This candidate series concerns a nanobody against the RNA 2',3'-cyclic phosphodiesterase from an Ignavibacteriota bacterium.

Target sequence: MRQSNRSTHRAFYALTFPRSTEAAIANVIAELCPHDNKIVRWTPERNLHVTLRFLGELPTNIFREARQVMKQTELPHTCHLHFKGINGLPSLSRPNVIVLDLEGVTEEDQTQIASLQLLTESFAQTIGLKQEERAFRPHVTLGRVRRDQQISESLRSAIKNLHIVIPEVEIRDLVLIESFLSREGAEYRIAEKCSLSW

Starting nanobody sequence: QVQLVESGGGLVQAGDSLRLSCAASGLTFSDLYMGWFRQAPGREREFVASITRSGRPGYGTDSVKGRFAISRDNAKNTMYLQMNSLKPEDTAVYYCAAKYTDSRGLVSEYWGQGTQVTVSS

Modelled complex:
Amino acid sequence: MRQSNRSTHRAFYALTFPRSTEAAIANVIAELCPHDNKIVRWTPERNLHVTLRFLGELPTNIFREARQVMKQTELPHTCHLHFKGINGLPSLSRPNVIVLDLEGVTEEDQTQIASLQLLTESFAQTIGLKQEERAFRPHVTLGRVRRDQQISESLRSAIKNLHIVIPEVEIRDLVLIESFLSREGAEYRIAEKCSLSW
Amino acid sequence: QVQLVESGGGLVQAGDSLRLSCAASGLTFSDLYMGWFRQAPGREREFVASITRSGRPGYGTDSVKGRFAISRDNAKNTMYLQMNSLKPEDTAVYYCAAKYTDSRGLVSEYWGQGTQVTVSS
Repeated sequence: MRQSNRSTHRAFYALTFPRSTEAAIANVIAELCPHDNKIVRWTPERNLHVTLRFLGELPTNIFREARQVMKQTELPHTCHLHFKGINGLPSLSRPNVIVLDLEGVTEEDQTQIASLQLLTESFAQTIGLKQEERAFRPHVTLGRVRRDQQISESLRSAIKNLHIVIPEVEIRDLVLIESFLSREGAEYRIAEKCSLSW
Repeated sequence: QVQLVESGGGLVQAGDSLRLSCAASGLTFSDLYMGWFRQAPGREREFVASITRSGRPGYGTDSVKGRFAISRDNAKNTMYLQMNSLKPEDTAVYYCAAKYTDSRGLVSEYWGQGTQVTVSS
């Protein structure tokens, strides 16, 4: 379905990866999966992303504004990111979420990804949302631990010991993603894509 | 007032070199992400090269890469484009451009008036 006819739209601004980077991250997930006792809902390769700003449920007219503001705004230049390591949120001892952290390759790249996040914050305020209070911490969600479950010691040990070898990546696009929730997890559709240019 | 002024254009023969300069005023030069664009008659403006605040270059096409070199001198508030092995297809008006990102992540974009480069065969 190319276009949703829903009365509300669950959406967020995000960064996506080239297919080669998605595959490399999926290989990390594949290294972790054997250590899991089927209590982690691992992120499908096609859903890998970095969230910049969650927008929640938007009426259709506000969702249209979210698309337009990103199209009408001069976007920053590209930046390069590298992958740091795997961690658990809120902590590795009792994680709800398993994440892959990332940051700018250079100090300037780090400033650039922060500027992109601040820009999506300004988009959210333009469409009437209140300011996000949480600090921006760029990461990729690798998996979500099922409610009231604890990861095995085998999985915790694998996370601590895994050596990440993922090439750095150039971020070339800003996207608006619409999500559709089901019992089987989230389905994502790119509602708008704008290239970071020169 | 922000001002970008290009210089160094002219008429040259195929195979020659030229160096373009872009002098910037009215902003803190070291805060600018800068670049060069060109526009040939009857064509759309195209990206040639960019340079980050810290000096990392980027190039638009393979035909430019290896022949052109972008650089900056923050002490002189000047960006350069060294153009080697010029070809008639490089004939265009060359424009200096700059981007400034404020503390909220909003981008302002500035353009110079252009300098003509003509390469005869």

All the structures and binding changes described here are computed, not measured in the lab, so whether any of these designs really binds is unknown. Residues are numbered sequentially along each chain, not by an antibody scheme.

The first candidate carries Y33W. Tyr33 sits in the nanobody's CDR1, where it packs against the target's His77 and Trp198 and its side chain hydrogen-bonds to the backbone of Trp198. Swapping one aromatic ring for a larger one is disfavored by the calculation. The model finds no placement for Trp33 that it trusts, so the contacts offer little explanation; the added bulk may be hard to fit here. Tyr33 stays.

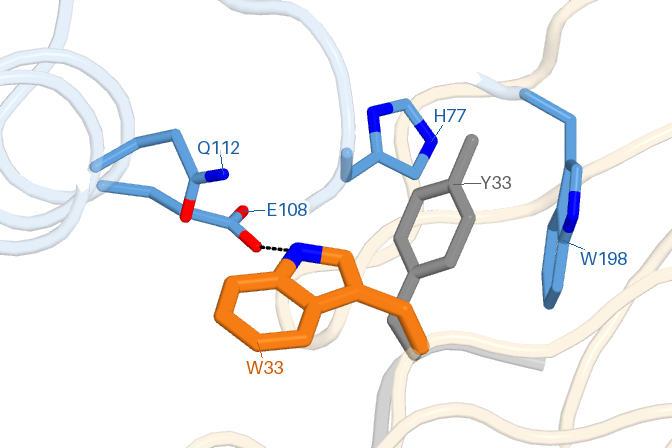
Y33W in close-up, with the old side chain in gray, the new one in orange and the target's His77, Glu108, Gln112 and Trp198 in blue. Dashes in these pictures mark polar contacts in a single prediction; the text goes by what most predictions agree on, which may be fewer bonds.

The next candidate tries Y33H at the same spot, replacing the tyrosine with a smaller ring that is also polar. This one is predicted to bind better than the starting design, and it becomes the running best. His33 still packs on the target's His77 and Trp198 and still hydrogen-bonds to the backbone of Trp198, while adding a hydrogen bond to His77. A compact, polar aromatic probably suits this mixed surface, where a histidine lies close to a tryptophan.

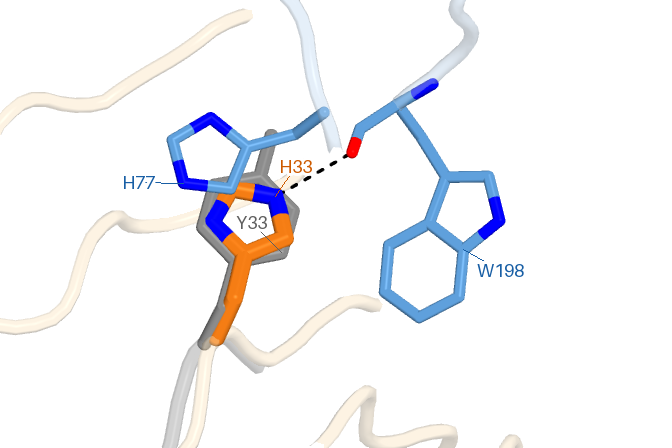
Y33H in close-up, with the target's His77 and Trp198 drawn.

Attention moves to CDR2 with T52H. Thr52 is a small residue that packs against Glu108, on a helix of the target, and hydrogen-bonds to it. Histidine could in principle also hydrogen-bond to an acid, but the model expects a large loss of binding. It offers no dependable position for His52, so the cause stays uncertain; the larger side chain may simply not fit where threonine does. The running best keeps Thr52.

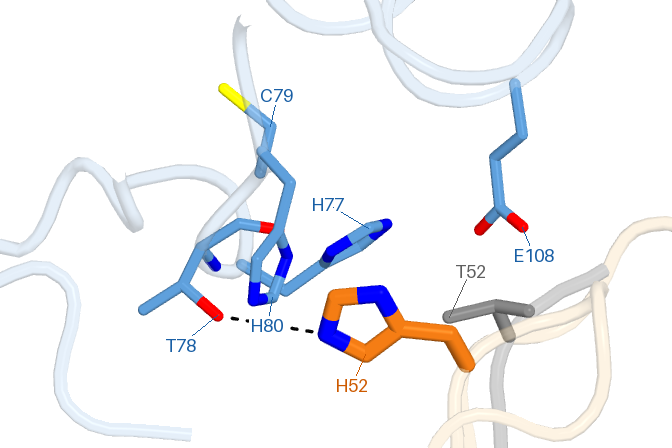
T52H in close-up, with the target's His77, Thr78, Cys79, His80 and Glu108 drawn.

In CDR3, A97P alters a small residue that rests against the target's Trp198. Proline is somewhat larger and stiffens the backbone. By the model, the change leaves binding about where it was. Pro97 packs on Trp198 just as Ala97 did, which fits the flat result: both are small, nonpolar side chains facing an aromatic one. Ala97 is retained.

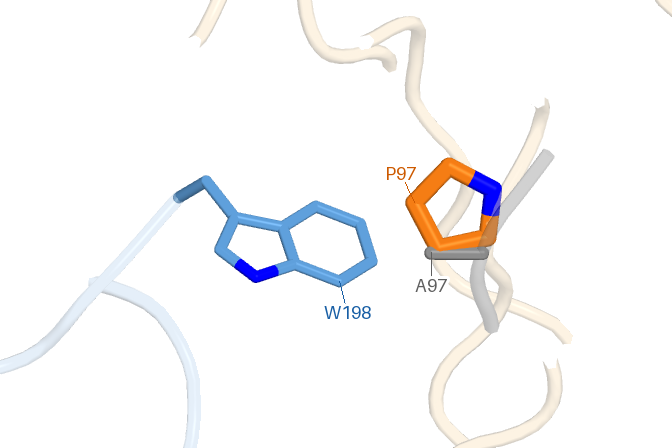
A97P in close-up, with the target's Trp198 drawn.

R56Y, in CDR2, removes a positive charge. In the running best, Arg56 forms a salt bridge with the target's Asp109 and both packs on and hydrogen-bonds to His80. The tyrosine version is less likely to bind, by the model. Tyr56 makes only marginal contact with His80 and none with Asp109. Loss of the charge pairing is a plausible reason, since tyrosine has no positive charge to offer the acid. Arg56 remains in place.

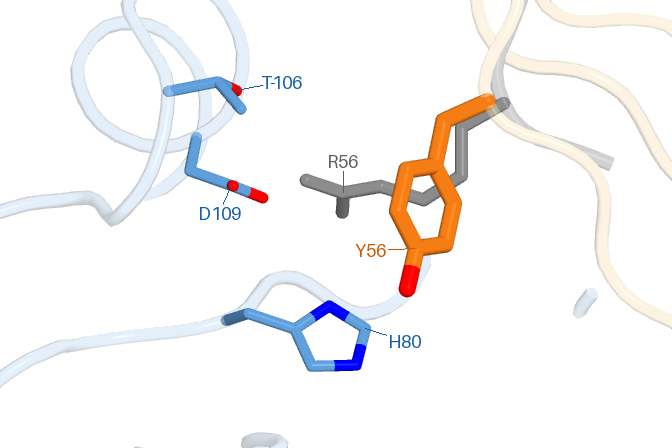
R56Y in close-up, with the target's His80, Thr106 and Asp109 drawn.

Back in CDR1, H33D puts an acid where His33 packs on His77 and Trp198 and hydrogen-bonds to both, reaching the backbone of the tryptophan. The mutation is predicted to diminish binding. Asp33 still touches His77 but loses Trp198, and it brings a negative charge near the target's Glu108. That repulsion, together with the missing aromatic ring, likely contributes. Nearby contacts shift as well: Thr52 now reaches His77, while Arg53 loses its contacts with Glu108. The running best holds on to His33.

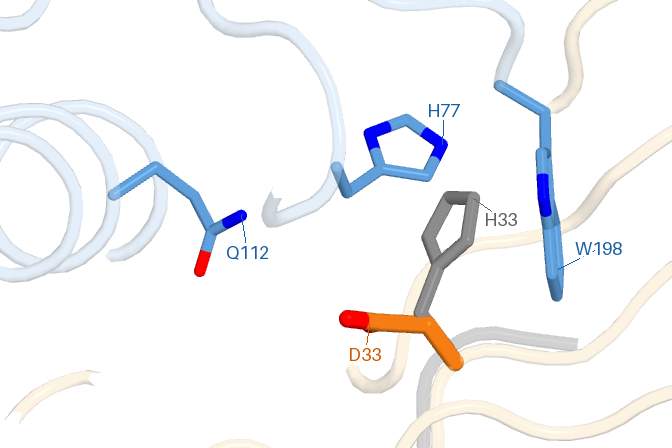
H33D in close-up, with the target's His77, Gln112 and Trp198 drawn.

E109L changes a CDR3 residue in an awkward setting. Glu109 packs on the target's Trp198, but its negative charge lies close to that of the target's Glu74. Leucine is similar in length, with no charge and a greasy surface. The calculation strongly favors it, a large predicted gain, and E109L joins Y33H in the running best. Leu109 packs on both Glu74 and Trp198. Relief from the clash of like charges, plus a better match to the tryptophan, is the likely reason. Elsewhere, the nanobody's Leu106 gains contact with the target's Ser122, while Arg56 gives up its hydrogen bond to His80 but keeps its salt bridge with Asp109.

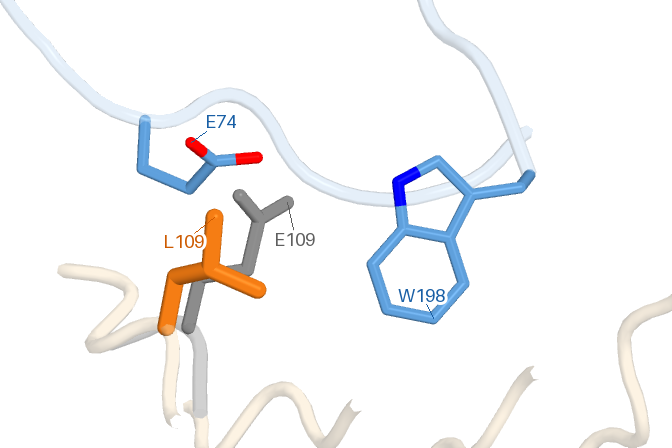
E109L in close-up, with the target's Glu74 and Trp198 drawn.

S54T makes a modest change in CDR2. Ser54 hydrogen-bonds to the target's Glu108 through both its backbone and its side chain. Threonine keeps the hydroxyl group and adds a methyl. Predicted binding hardly moves. Thr54 preserves both hydrogen bonds and also packs on Glu108, but that extra contact brings no clear benefit. The hydroxyl, common to both residues, may be what matters most here. Ser54 stays.

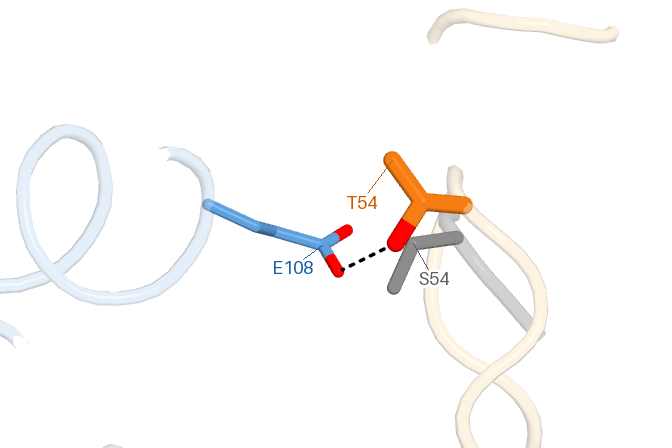
S54T in close-up, with the target's Glu108 drawn.

With leucine now at position 109, L109M asks whether another uncharged, largely nonpolar side chain can do the same job against Glu74 and Trp198. The model predicts worse binding. Met109 touches the same two target residues, so its direct contacts don't account for the drop. Farther along CDR3, Arg104 and Leu106 both lose their contacts with Ser122, which may play a part. Methionine's greater flexibility is another possibility. Leu109 is kept.

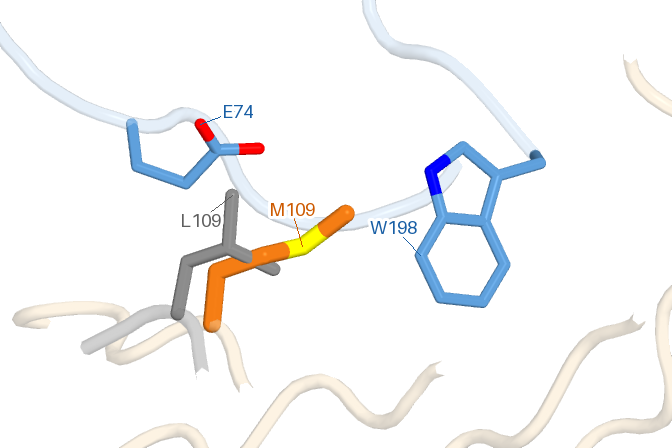
L109M in close-up, with the target's Glu74 and Trp198 drawn.

V107T tests a CDR3 residue that packs on the target's Glu74 and Pro76. Threonine is close to valine in size but exchanges a methyl for a hydroxyl. This candidate, too, is disfavored by the calculation, even though Thr107 touches Leu75 in addition to the original pair. The added polarity may be a poor trade beside the proline, though the contacts of Arg104 and Leu106 with Ser122 also disappear. Val107 carries on.

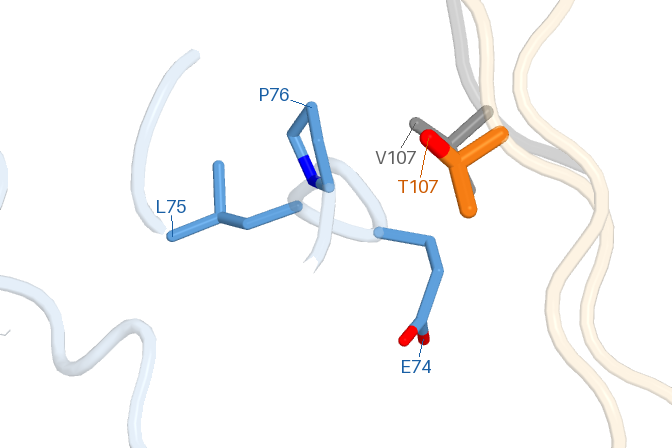
V107T in close-up, with the target's Glu74, Leu75 and Pro76 drawn.

T52A returns to the CDR2 threonine that packs on and hydrogen-bonds to Glu108, this time trimming it to a bare methyl. The predicted loss is large. Ala52 makes only slight contact with Glu108 and cannot hydrogen-bond through its side chain. Arg53 and Arg56 pick up packing contacts nearby, yet these don't make up for the change in the prediction. A small side chain with a hydroxyl seems to be what this spot needs, so Thr52 stays.

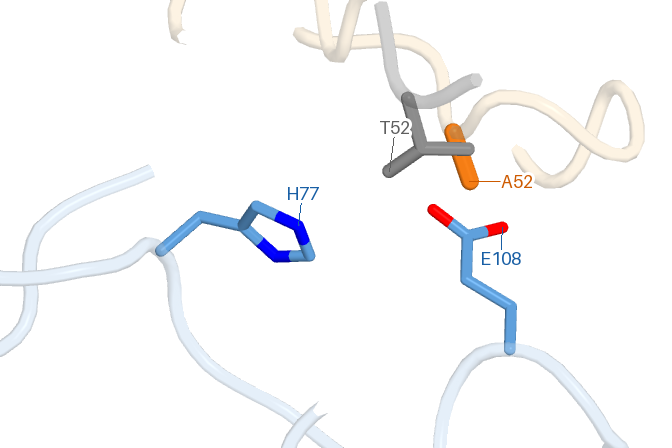
T52A in close-up, with the target's His77 and Glu108 drawn.

V107W goes the other way at position 107, replacing the compact valine beside Glu74 and Pro76 with the largest side chain available. The outcome is a predicted loss. On contacts alone this is surprising: Trp107 reaches Glu74, Pro76, His77 and Gln112, and hydrogen-bonds to Ser115. The listed contacts therefore don't explain the result; a cost in accommodating so large a ring is one possibility. The running best still has Val107.

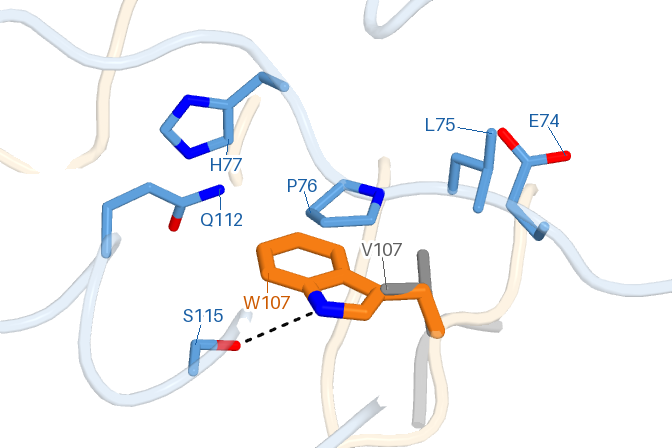
V107W in close-up, with the target's Glu74, Leu75, Pro76, His77, Gln112 and Ser115 drawn.

R104K swaps one positively charged CDR3 residue for another. Arg104 meets the target through its backbone, which hydrogen-bonds to Ser122. The model sees no real difference in binding. Lys104 makes the same backbone hydrogen bond, which may be why the side chain matters little, although Leu106 loses its contact with Ser122. The arginine is left as it was.

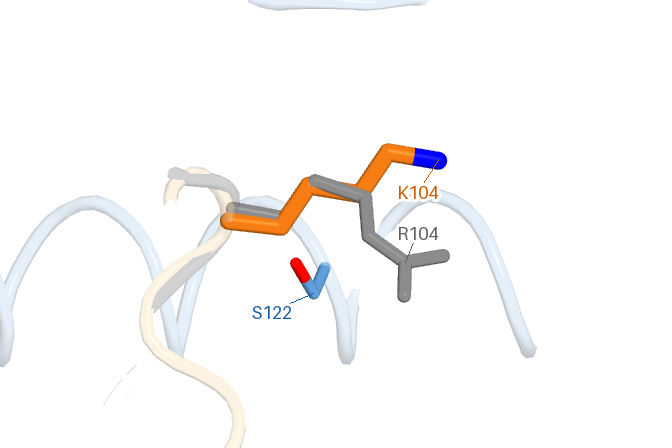
R104K in close-up, with the target's Ser122 drawn.

S50I places a bulky, greasy side chain in CDR2, where the small Ser50 packs against the target's Trp198. Greasy surfaces often suit tryptophan, but here binding is predicted to fall sharply. The model reaches no trustworthy placement for Ile50, so the reason is unclear; its size may be the difficulty. Ser50 remains.

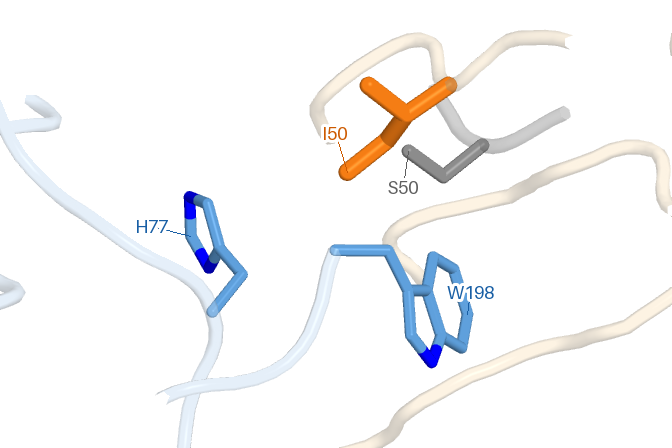
S50I in close-up, with the target's His77 and Trp198 drawn.

R56Y is tried once more, now with Leu109 in the background. Arg56's remaining contact is its salt bridge with the target's Asp109. The model now makes this candidate much less likely to bind, a larger drop than the same mutation showed before. Tyr56 finds no stable contact with the target. Again, the lost charge pairing is the simplest explanation, though the contacts don't show why the penalty has grown. Arg56 is kept.

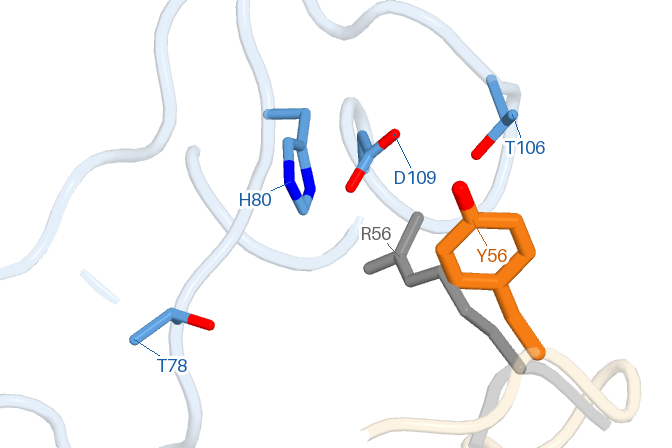
R56Y in the Leu109 background, with the target's Thr78, His80, Thr106 and Asp109 drawn.

H33Y restores the original CDR1 tyrosine alongside Leu109. His33 packs on His77 and Trp198 and hydrogen-bonds to the tryptophan's backbone. The reversal is predicted to bind worse. Tyr33 keeps His77 but loses both contacts with Trp198, and Leu106 again parts from Ser122. The smaller, polar ring thus appears to suit the site better with either residue at position 109. His33 stays.

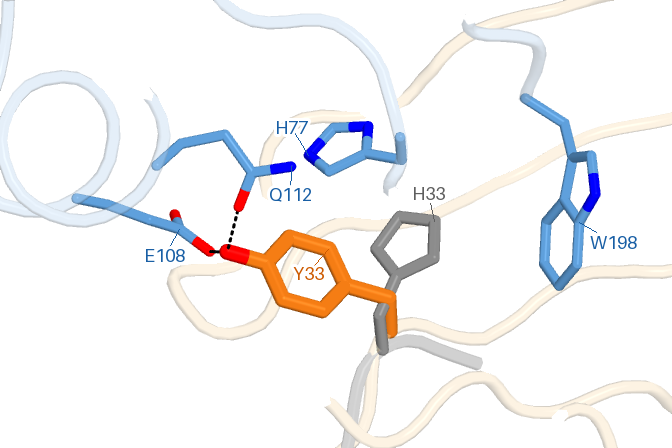
H33Y in close-up, with the target's His77, Glu108, Gln112 and Trp198 drawn.

The overall best is therefore the starting nanobody with Y33H + E109L. It has a large predicted gain over the start, and the model is moderately confident in its interface.

Final nanobody sequence: QVQLVESGGGLVQAGDSLRLSCAASGLTFSDLHMGWFRQAPGREREFVASITRSGRPGYGTDSVKGRFAISRDNAKNTMYLQMNSLKPEDTAVYYCAAKYTDSRGLVSLYWGQGTQVTVSS

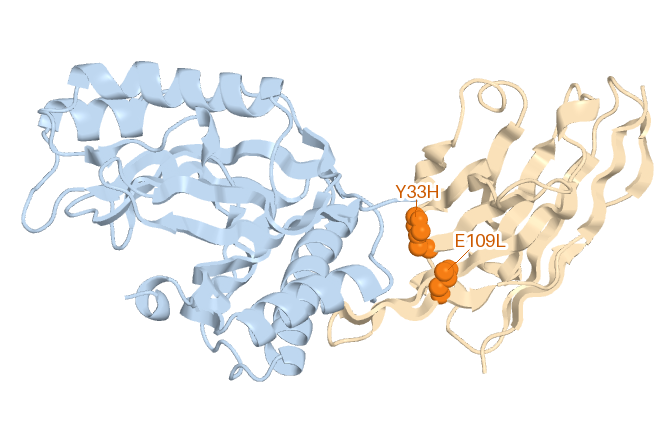
The whole final complex, with the target in pale blue, the nanobody in pale orange and the side chains that differ from the start as orange spheres.

The predictions favor a binder that treats this surface as an exposed tryptophan ringed by acids. Around Trp198, they favor histidine at position 33, which also meets His77, over tyrosine, tryptophan or aspartate. They favor small residues at 50 and 97: serine beats isoleucine at 50, while alanine and proline do equally well at 97.

Facing the helix acids, position 52 calls for threonine, since both alanine and histidine bring large predicted losses. Position 54 accepts serine or threonine, and position 56 wants arginine opposite Asp109, with tyrosine failing twice in the model.

Along CDR3, leucine at 109 is favored next to Glu74 and Trp198, clearly over glutamate and also over methionine. Valine at 107 is preferred to both threonine and tryptophan, and position 104 tolerates arginine or lysine.

What to avoid follows from this: negative charge near Glu74 or Glu108, loss of the positive charge facing Asp109, and bulk at positions 50 and 52. More contacts are no guarantee either, as V107W shows.